The target is a metallo-beta-lactamase family protein from Photobacterium, possibly a single domain of it: MHIFTDRKKILIDTRSSNEFLAGHVEGSVFVGFGGKQFKWWLELILPDKDIQLDVIASPNNQDQVKETLQALGYTHISFQALEGKLSQVEHISAEMLVTKASELNILDVREQDEIAKGALPNAESLPLSDIVQGKLPSEKDNFVVHCAGGYRSLIAISLLKLLRKCHFIQIDGGYSEIKRHI

The starting design is a 68-residue minibinder: DFDEYLDFIYNDLRRIARRYGLSLSEAEDVARELIEEHVPEDVDFDQEMQSYIIFLVDKEMRRRAAQQ

Here is the predicted structure of the unmutated complex.
Amino acid sequence: MHIFTDRKKILIDTRSSNEFLAGHVEGSVFVGFGGKQFKWWLELILPDKDIQLDVIASPNNQDQVKETLQALGYTHISFQALEGKLSQVEHISAEMLVTKASELNILDVREQDEIAKGALPNAESLPLSDIVQGKLPSEKDNFVVHCAGGYRSLIAISLLKLLRKCHFIQIDGGYSEIKRHI
Amino acid sequence: DFDEYLDFIYNDLRRIARRYGLSLSEAEDVARELIEEHVPEDVDFDQEMQSYIIFLVDKEMRRRAAQQ
């Protein structure tokens, strides 16, 4: 069942990964603008084109974001400033993760074909595509979440924070950096 | 093309340069070197790769700032 089946409105943050990490509106969903995967993930996350879509964007690309959303068929688009209760995403180094891997709950949100090419052996696998379909990780108090480079893991963290009271932690540099330490 | 790649991450390069008190031009030079090293011509500079490159730029700029 899709993660947003009954949702009437949603706030998305289309700024960069770094900007979202440093401070974002609590409850916003990260889908960073600036590449081909923006359209792909947004349409999977929000298949309902009639949802009230509130948007935070960087000032320098707000017009491009608006044009892209309109071209994708979203009919109720409102832009808002970065204001209200702000949160940060806790993040740790890949070196710390590898050193303490046996003591941490690790969630790998890459697709299975990526995991088959190399993964931390104790990581729980839950692809971001499955999270969008409403699948949840095992019940833990916290997770360290990674993908290949750090984009998909922030999407996953922002989605999972809407569904579960749990601490989610980002890994600096993703699996690309992790593999350099194993 | 490098100019297009730098446009995708421009805001991050600006933030990194400001964070460490270094110039945007130096951040761009570091980014060009890291893109050349880590992004083969036949691989898309997608948001996963962008995120990894931004991490590498931050790390190198931090190192340079510590040597100032």
């Amino acid at each position: 069942m899709h993660i947003f089946t009954d949702r009437k409105k949603i706030l998305i943050d289309t700024r960069s990964s770094n900007e979202f990490l440093a401070g974002h509106v609590e409850g916003s969903v990260f889908v960073g603008f600036g590449g081909k995967q923006f359209k792909w993930w947004l349409e999977l996350i929000l298949p309902d084109k009639d949802i009230q879509l509130d948007v935070i964007a960087s000032p320098n690309n707000q017009d491009q974001v608006k044009e892209t959303l309109q071209a994708l068929g979203y009919t109720h688009i409102s832009f808002q400033a970065l204001e209200g209760k702000l949160s940060q995403v806790e993040h740790i180094s890949a070196e710390m993760l590898v050193t303490k891997a046996s003591e941490l709950n690790i969630l790998d949100v890459r697709e299975q074909d990526e995991i088959a090419k190399g993964a931390l052996p104790n990581a729980e696998s839950l692809p971001l595509s499955d999270i969008v379909q409403g699948k949840l990780p095992s019940e833990k108090d916290n997770f360290v979440v990674h993908c290949a480079g750090g984009y998909r893991s922030l999407i996953a963290i922002s989605l999972l924070k809407l569904l579960r009271k749990c601490h989610f932690i980002q890994i600096d540099g993703g699996y690309s950096e992790i593999k350099r330490h194993i | 093309d490098f100019d297009e790649y730098l446009d995708f991450i421009y805001n991050d390069l600006r933030r990194i340069a400001r964070r460490y008190g270094l110039s945007l031009s130096e951040a761009e030079d570091v980014a060009r070197e890291l893109i050349e090293e880590h992004v083969p011509e036949d691989v898309d500079f997608d948001q996963e790769m962008q995120s990894y490159i931004i991490f590498l730029v931050d790390k190198e700029m931090r190192r340079r700032a510590a040597q100032q």

The site on the target includes the glycine-rich loops G32–G35 and C147–G150, followed by Y151 and R152. A polar patch at S16–E19, the area around N60, and a stretch from D172 to R180 also contribute. The binder faces them mainly with helices 1 and 3.

All structures here are computed rather than measured, as is every verdict on whether a substitution helps, hurts or preserves binding. Each step makes one substitution in the baseline, the best design so far.

Step 1: what does E48M, in the binder's helix 3, do?

Result: the variant scores far below the baseline. E48 hydrogen-bonds to the target's backbone at A148, G149, G150 and R152, forms a salt bridge with R152, and lies against C147 and Y151. Methionine has similar reach but no carboxylate to support that polar network, which probably explains why the variant has no reliable predicted placement.

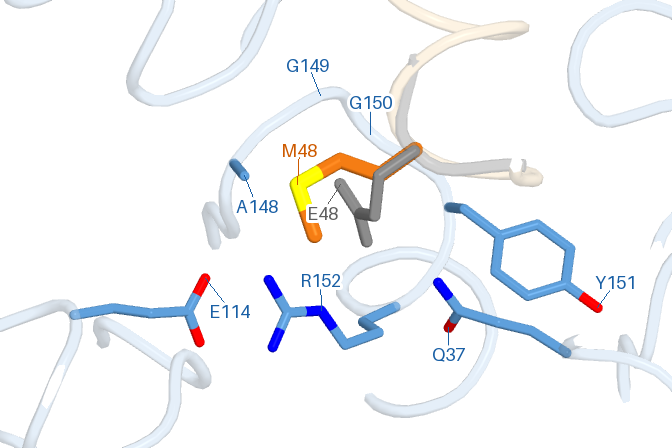
E48M overlaid on the baseline pose near target A148–R152, with the old side chain gray, the new one orange and target residues blue. Only one of the repeated predictions is pictured each time, with dashes for its possible hydrogen bonds; the text goes by what most predictions agree on, which may be fewer bonds.

Step 2: how does E48G fare at the same position?

Result: it is expected to be a much weaker binder. Glycine removes the side chain that engages the target's loop and R152, and may also loosen the helix. No clear binding mode emerges. Since helix-friendly methionine also does badly, the missing carboxylate is the likely common cause.

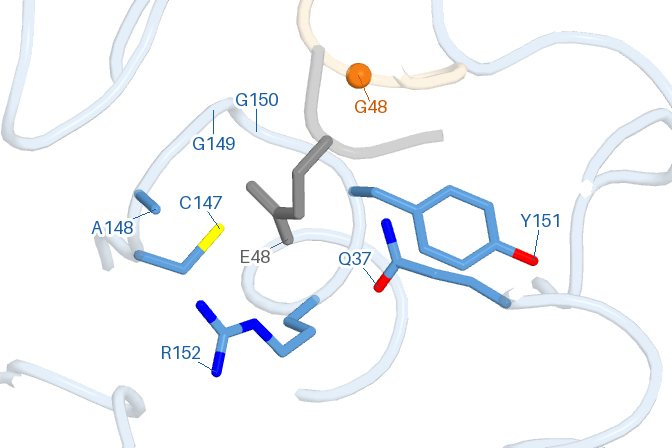
E48G beside target Q37 and C147–R152.

Step 3: what about Q47H, next door in helix 3?

Result: the modelled interface deteriorates sharply. Q47 hydrogen-bonds to target Y151 and the backbone of G32 and Q37, linking separate parts of the site. Histidine can form hydrogen bonds too, but its rigid ring may not put them in the same places. The model cannot settle where this variant sits.

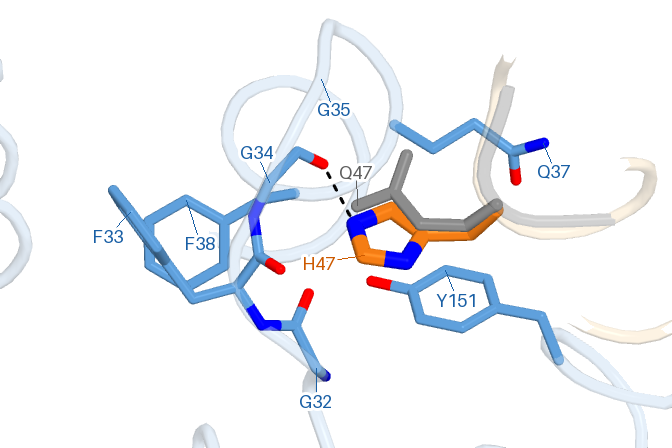
Q47H among target G32–G35, Q37, F38 and Y151.

Step 4: what happens with S51P, a turn further along?

Result: the design is far less likely to bind, by the model. S51 hydrogen-bonds to target S17 and rests against G150, whereas the variant has no dependable fit. Proline lacks the hydroxyl and tends to kink helices, and either could be responsible.

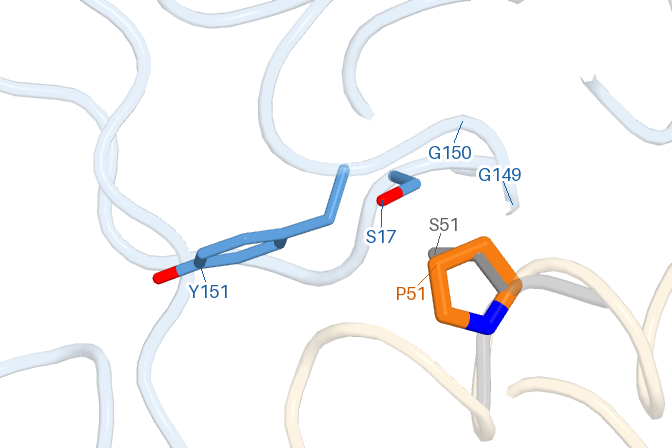
S51P overlaid on the baseline pose, near target S17 and G149–Y151.

Step 5: how does F55D, also in helix 3, compare?

Result: it underperforms badly in silico. The F55 ring lies across target D172, G173 and E177. Aspartate would give up that broad surface and bring a negative charge to an acidic patch, a plausible reason why no convincing complex is predicted.

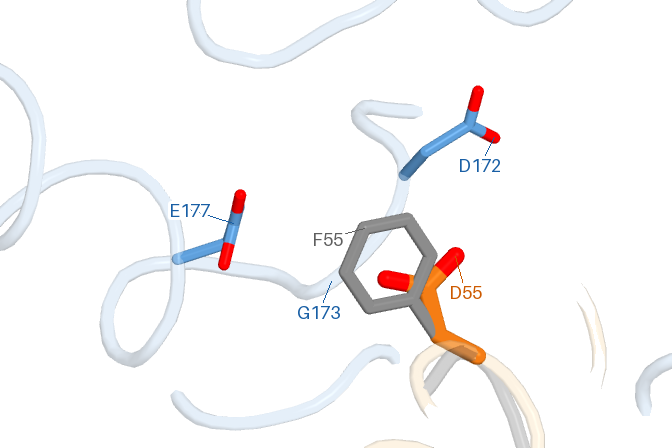
F55D superimposed on the baseline pose, beside target D172, G173 and E177.

Step 6: in helix 1, what is the effect of D12E?

Result: the variant scores far below the baseline. D12 hydrogen-bonds to target S16. Glutamate keeps the charge and adds just one methylene, yet the binder's placement becomes uncertain. This suggests that side-chain length matters here.

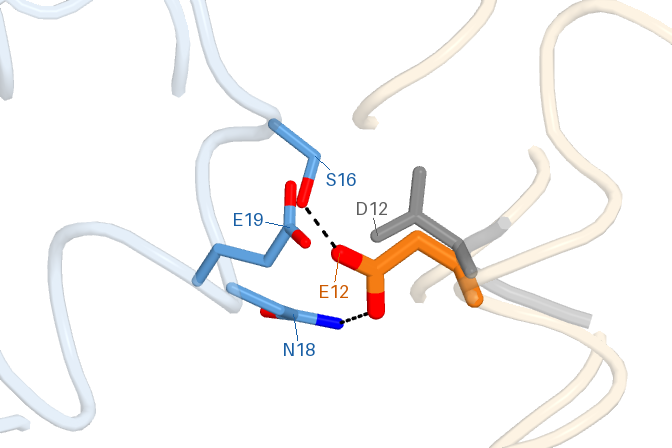
D12E near target S16, N18 and E19.

Step 7: what does the neighbouring substitution N11K do?

Result: it is expected to be a much weaker binder. N11 hydrogen-bonds to target N60, and its short amide can both donate and accept. Lysine is longer, charged and only a donor, so it may be a poor match. Its own contacts cannot be assigned reliably.

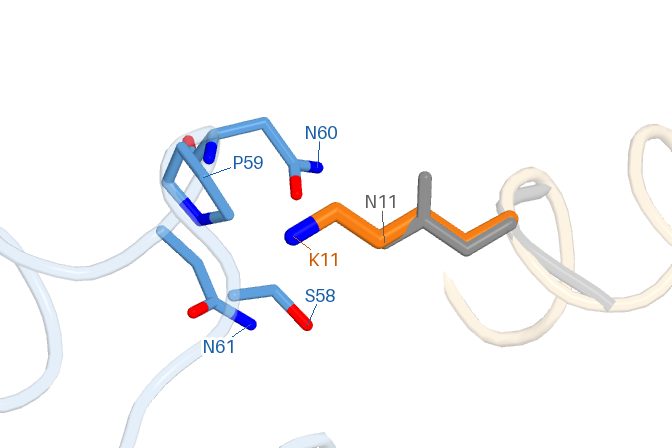
N11K overlaid on the baseline pose, near target S58–N61.

Step 8: how does I16N, further along helix 1, fare?

Result: the modelled interface deteriorates severely. I16 only grazes target N18, so direct contacts do not explain why the variant loses a well-defined position. One possibility is that isoleucine supports the binder's own fold in a way that polar asparagine cannot.

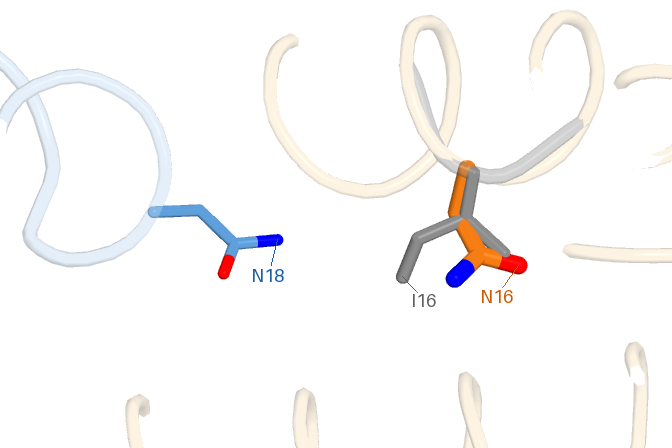
I16N superimposed on the baseline pose, beside target N18.

Step 9: back in helix 3, what about I54R?

Result: the design is much less likely to bind, by the model. I54 also makes only glancing contact with target N18, leaving little direct interaction to lose. A long, charged arginine might crowd the interface or disturb the binder's packing, but the predicted complex is too uncertain to tell.

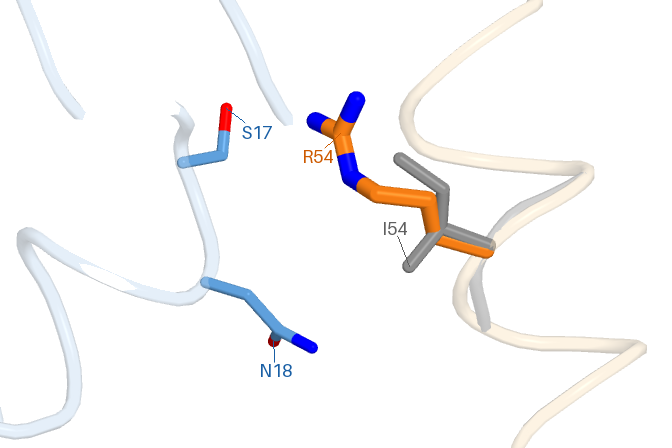
I54R overlaid on the baseline pose, near target S17 and N18.

Step 10: what happens with Q47T in helix 3?

Result: it underperforms by a wide margin in silico, with no trustworthy binding mode. Threonine is polar but short and branched, and probably cannot span from target G32 and Q37 to Y151. Together with Q47H, this points to a need for glutamine's particular reach and amide geometry.

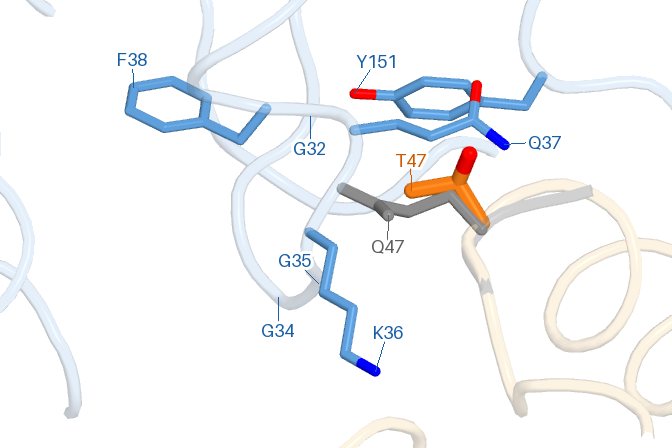
Q47T overlaid on the baseline pose, among target G32, G34–F38 and Y151.

Step 11: how does R19L, in helix 1, compare?

Result: it scores about level with the baseline and is not carried forward. Neither arginine nor leucine holds a steady contact with the target, which may explain the tolerance. Elsewhere, binder D44 loses its salt bridge to target K36, and binder Q47 and E48 lose hydrogen bonds to the backbone of target G32 and G150, respectively, at no evident net cost.

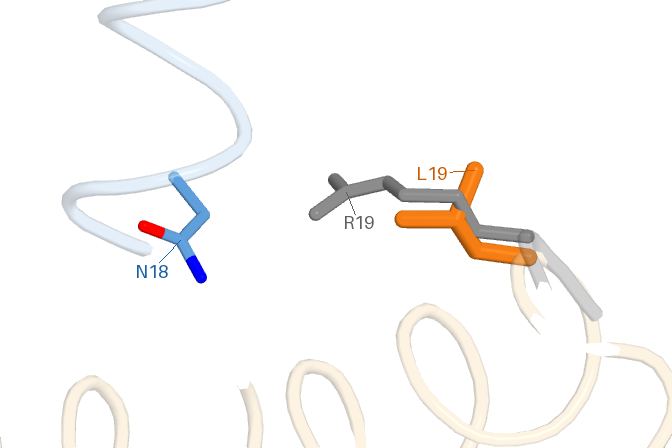
R19L shown with target N18.

Step 12: what does Y52N do in helix 3?

Result: the variant is expected to be a far weaker binder. Y52 spreads its ring over target G173, S176 and E177. Glycine leaves room for a flat ring to approach the backbone, and the much smaller asparagine probably cannot cover that surface. The model finds no firm placement for the variant.

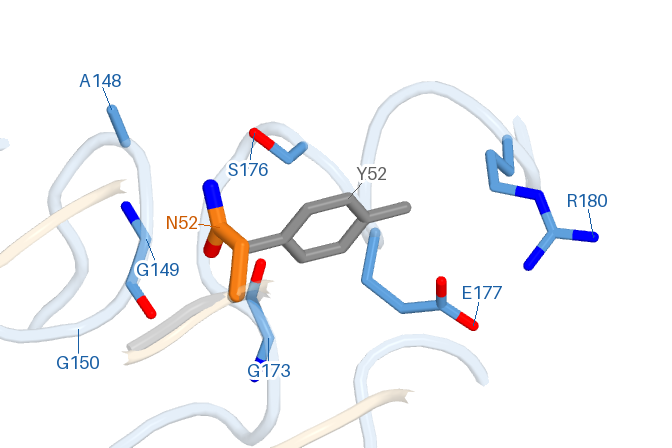
Y52N superimposed on the baseline pose, near target A148–G150, G173, S176, E177 and R180.

Step 13: what about D46F, in the loop before helix 3?

Result: the modelled interface deteriorates greatly. D46 hydrogen-bonds to target Q37, which a phenylalanine side chain cannot do, and the variant's binding mode is unresolved. Either the added bulk or the lost polar group could be at fault.

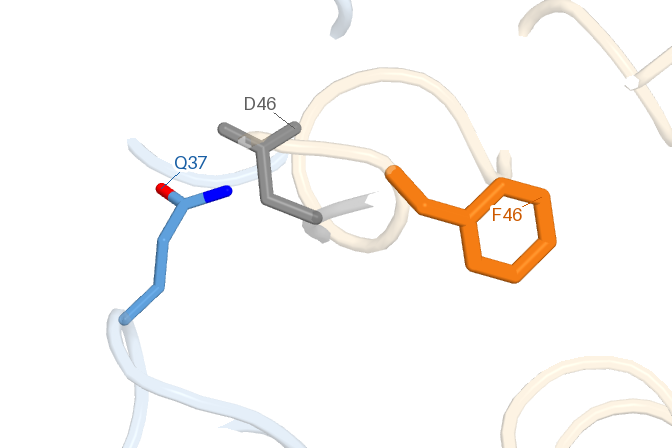
D46F beside target Q37.

Step 14: and how does D46S fare?

Result: it scores far below the baseline, again without a reliable placement. Serine is small and polar, so bulk alone cannot explain both outcomes. Aspartate's charge or geometry may matter, either for engaging target Q37 or for stabilizing the start of the binder's helix 3.

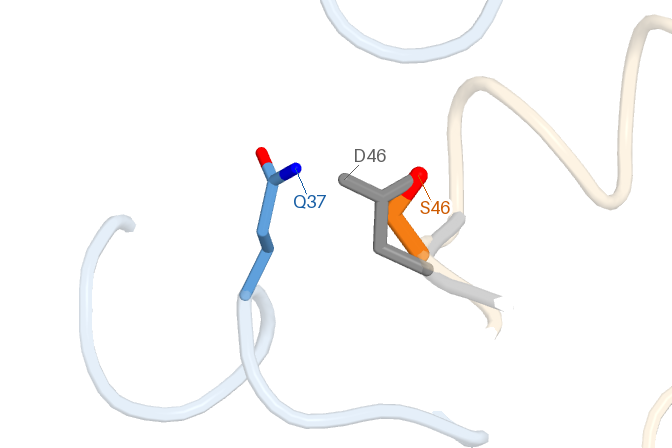
D46S overlaid on the baseline pose, beside target Q37.

Step 15: what is the effect of R15N in helix 1?

Result: the variant is expected to be a stronger binder and becomes the baseline. R15 rests against target E19, whereas N15 hydrogen-bonds to it. Arginine might seem the natural partner for glutamate, but the shorter amide appears to suit the spacing better. Other contacts shift too: binder F8 and E48 gain packing against target G35 and A148, respectively. Meanwhile, binder D44 loses its salt bridge to target K36, and binder Q47 no longer lies against target G35.

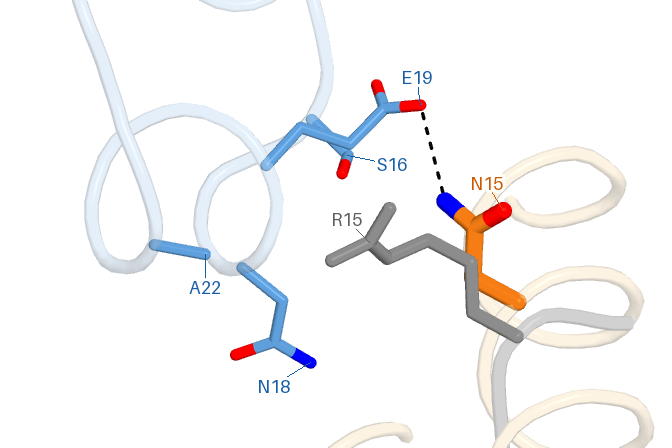
R15N near target S16, N18, E19 and A22.

Step 16: with N15 in place, what does I54A do in helix 3?

Result: it outperforms the baseline in silico and is kept. Isoleucine and alanine both merely brush target N18, so these contacts do not explain the gain. Alanine is small and favors helices, and may let helix 3 settle more comfortably. That would fit the poor showing of bulky arginine, although I54R was tested without R15N.

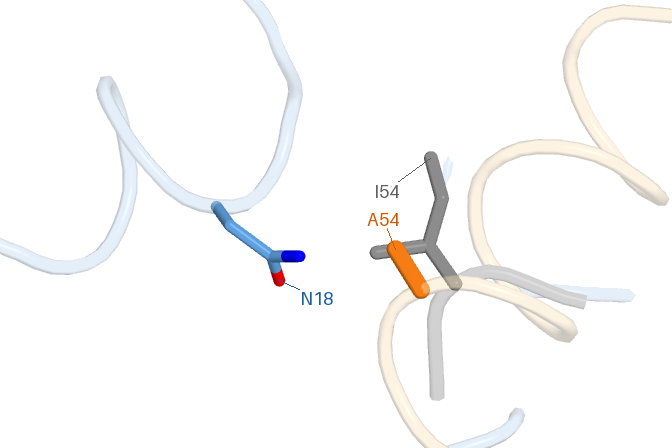
I54A beside target N18.

The best design overall carries R15N and I54A, scores far above the start, and has a confidently predicted interface: DFDEYLDFIYNDLRNIARRYGLSLSEAEDVARELIEEHVPEDVDFDQEMQSYIAFLVDKEMRRRAAQQ

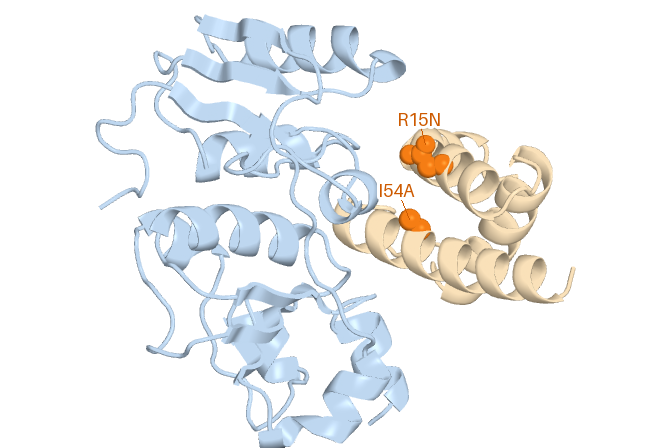
The final complex, with the target pale blue, the binder pale orange, and the R15N and I54A side chains as orange spheres.

The predictions favor a binder with a precise polar center on helix 3. Glutamate at 48 engages the target's G149–G150 backbone and R152, while glutamine at 47 links target G32 to Y151. Serine at 51 hydrogen-bonds to target S17. Beside them, aromatic rings at 52 and 55 cover the surface around target G173, and in the final design Y52 also hydrogen-bonds to target E177 and R180. Binder F8 and Q50 contact target G34, and binder K59 pairs with target E177, though none of these positions was varied.

On helix 1, the model prefers short polar side chains: N11, D12 and N15 meet target N60, S16 and E19, respectively. It also favors a small alanine at binder position 54 and keeping I16 and D46, even though none is a prominent contact in the final complex. Binder position 19 accepts either arginine or leucine.

By these predictions, the changes to avoid are removing the carboxylate at binder position 46 or 48, reshaping Q47, lengthening the side chain at 11 or 12, and trading the rings at 52 or 55 for small polar groups. Asparagine at 16, proline at 51 and arginine at 54 are also strongly disfavored.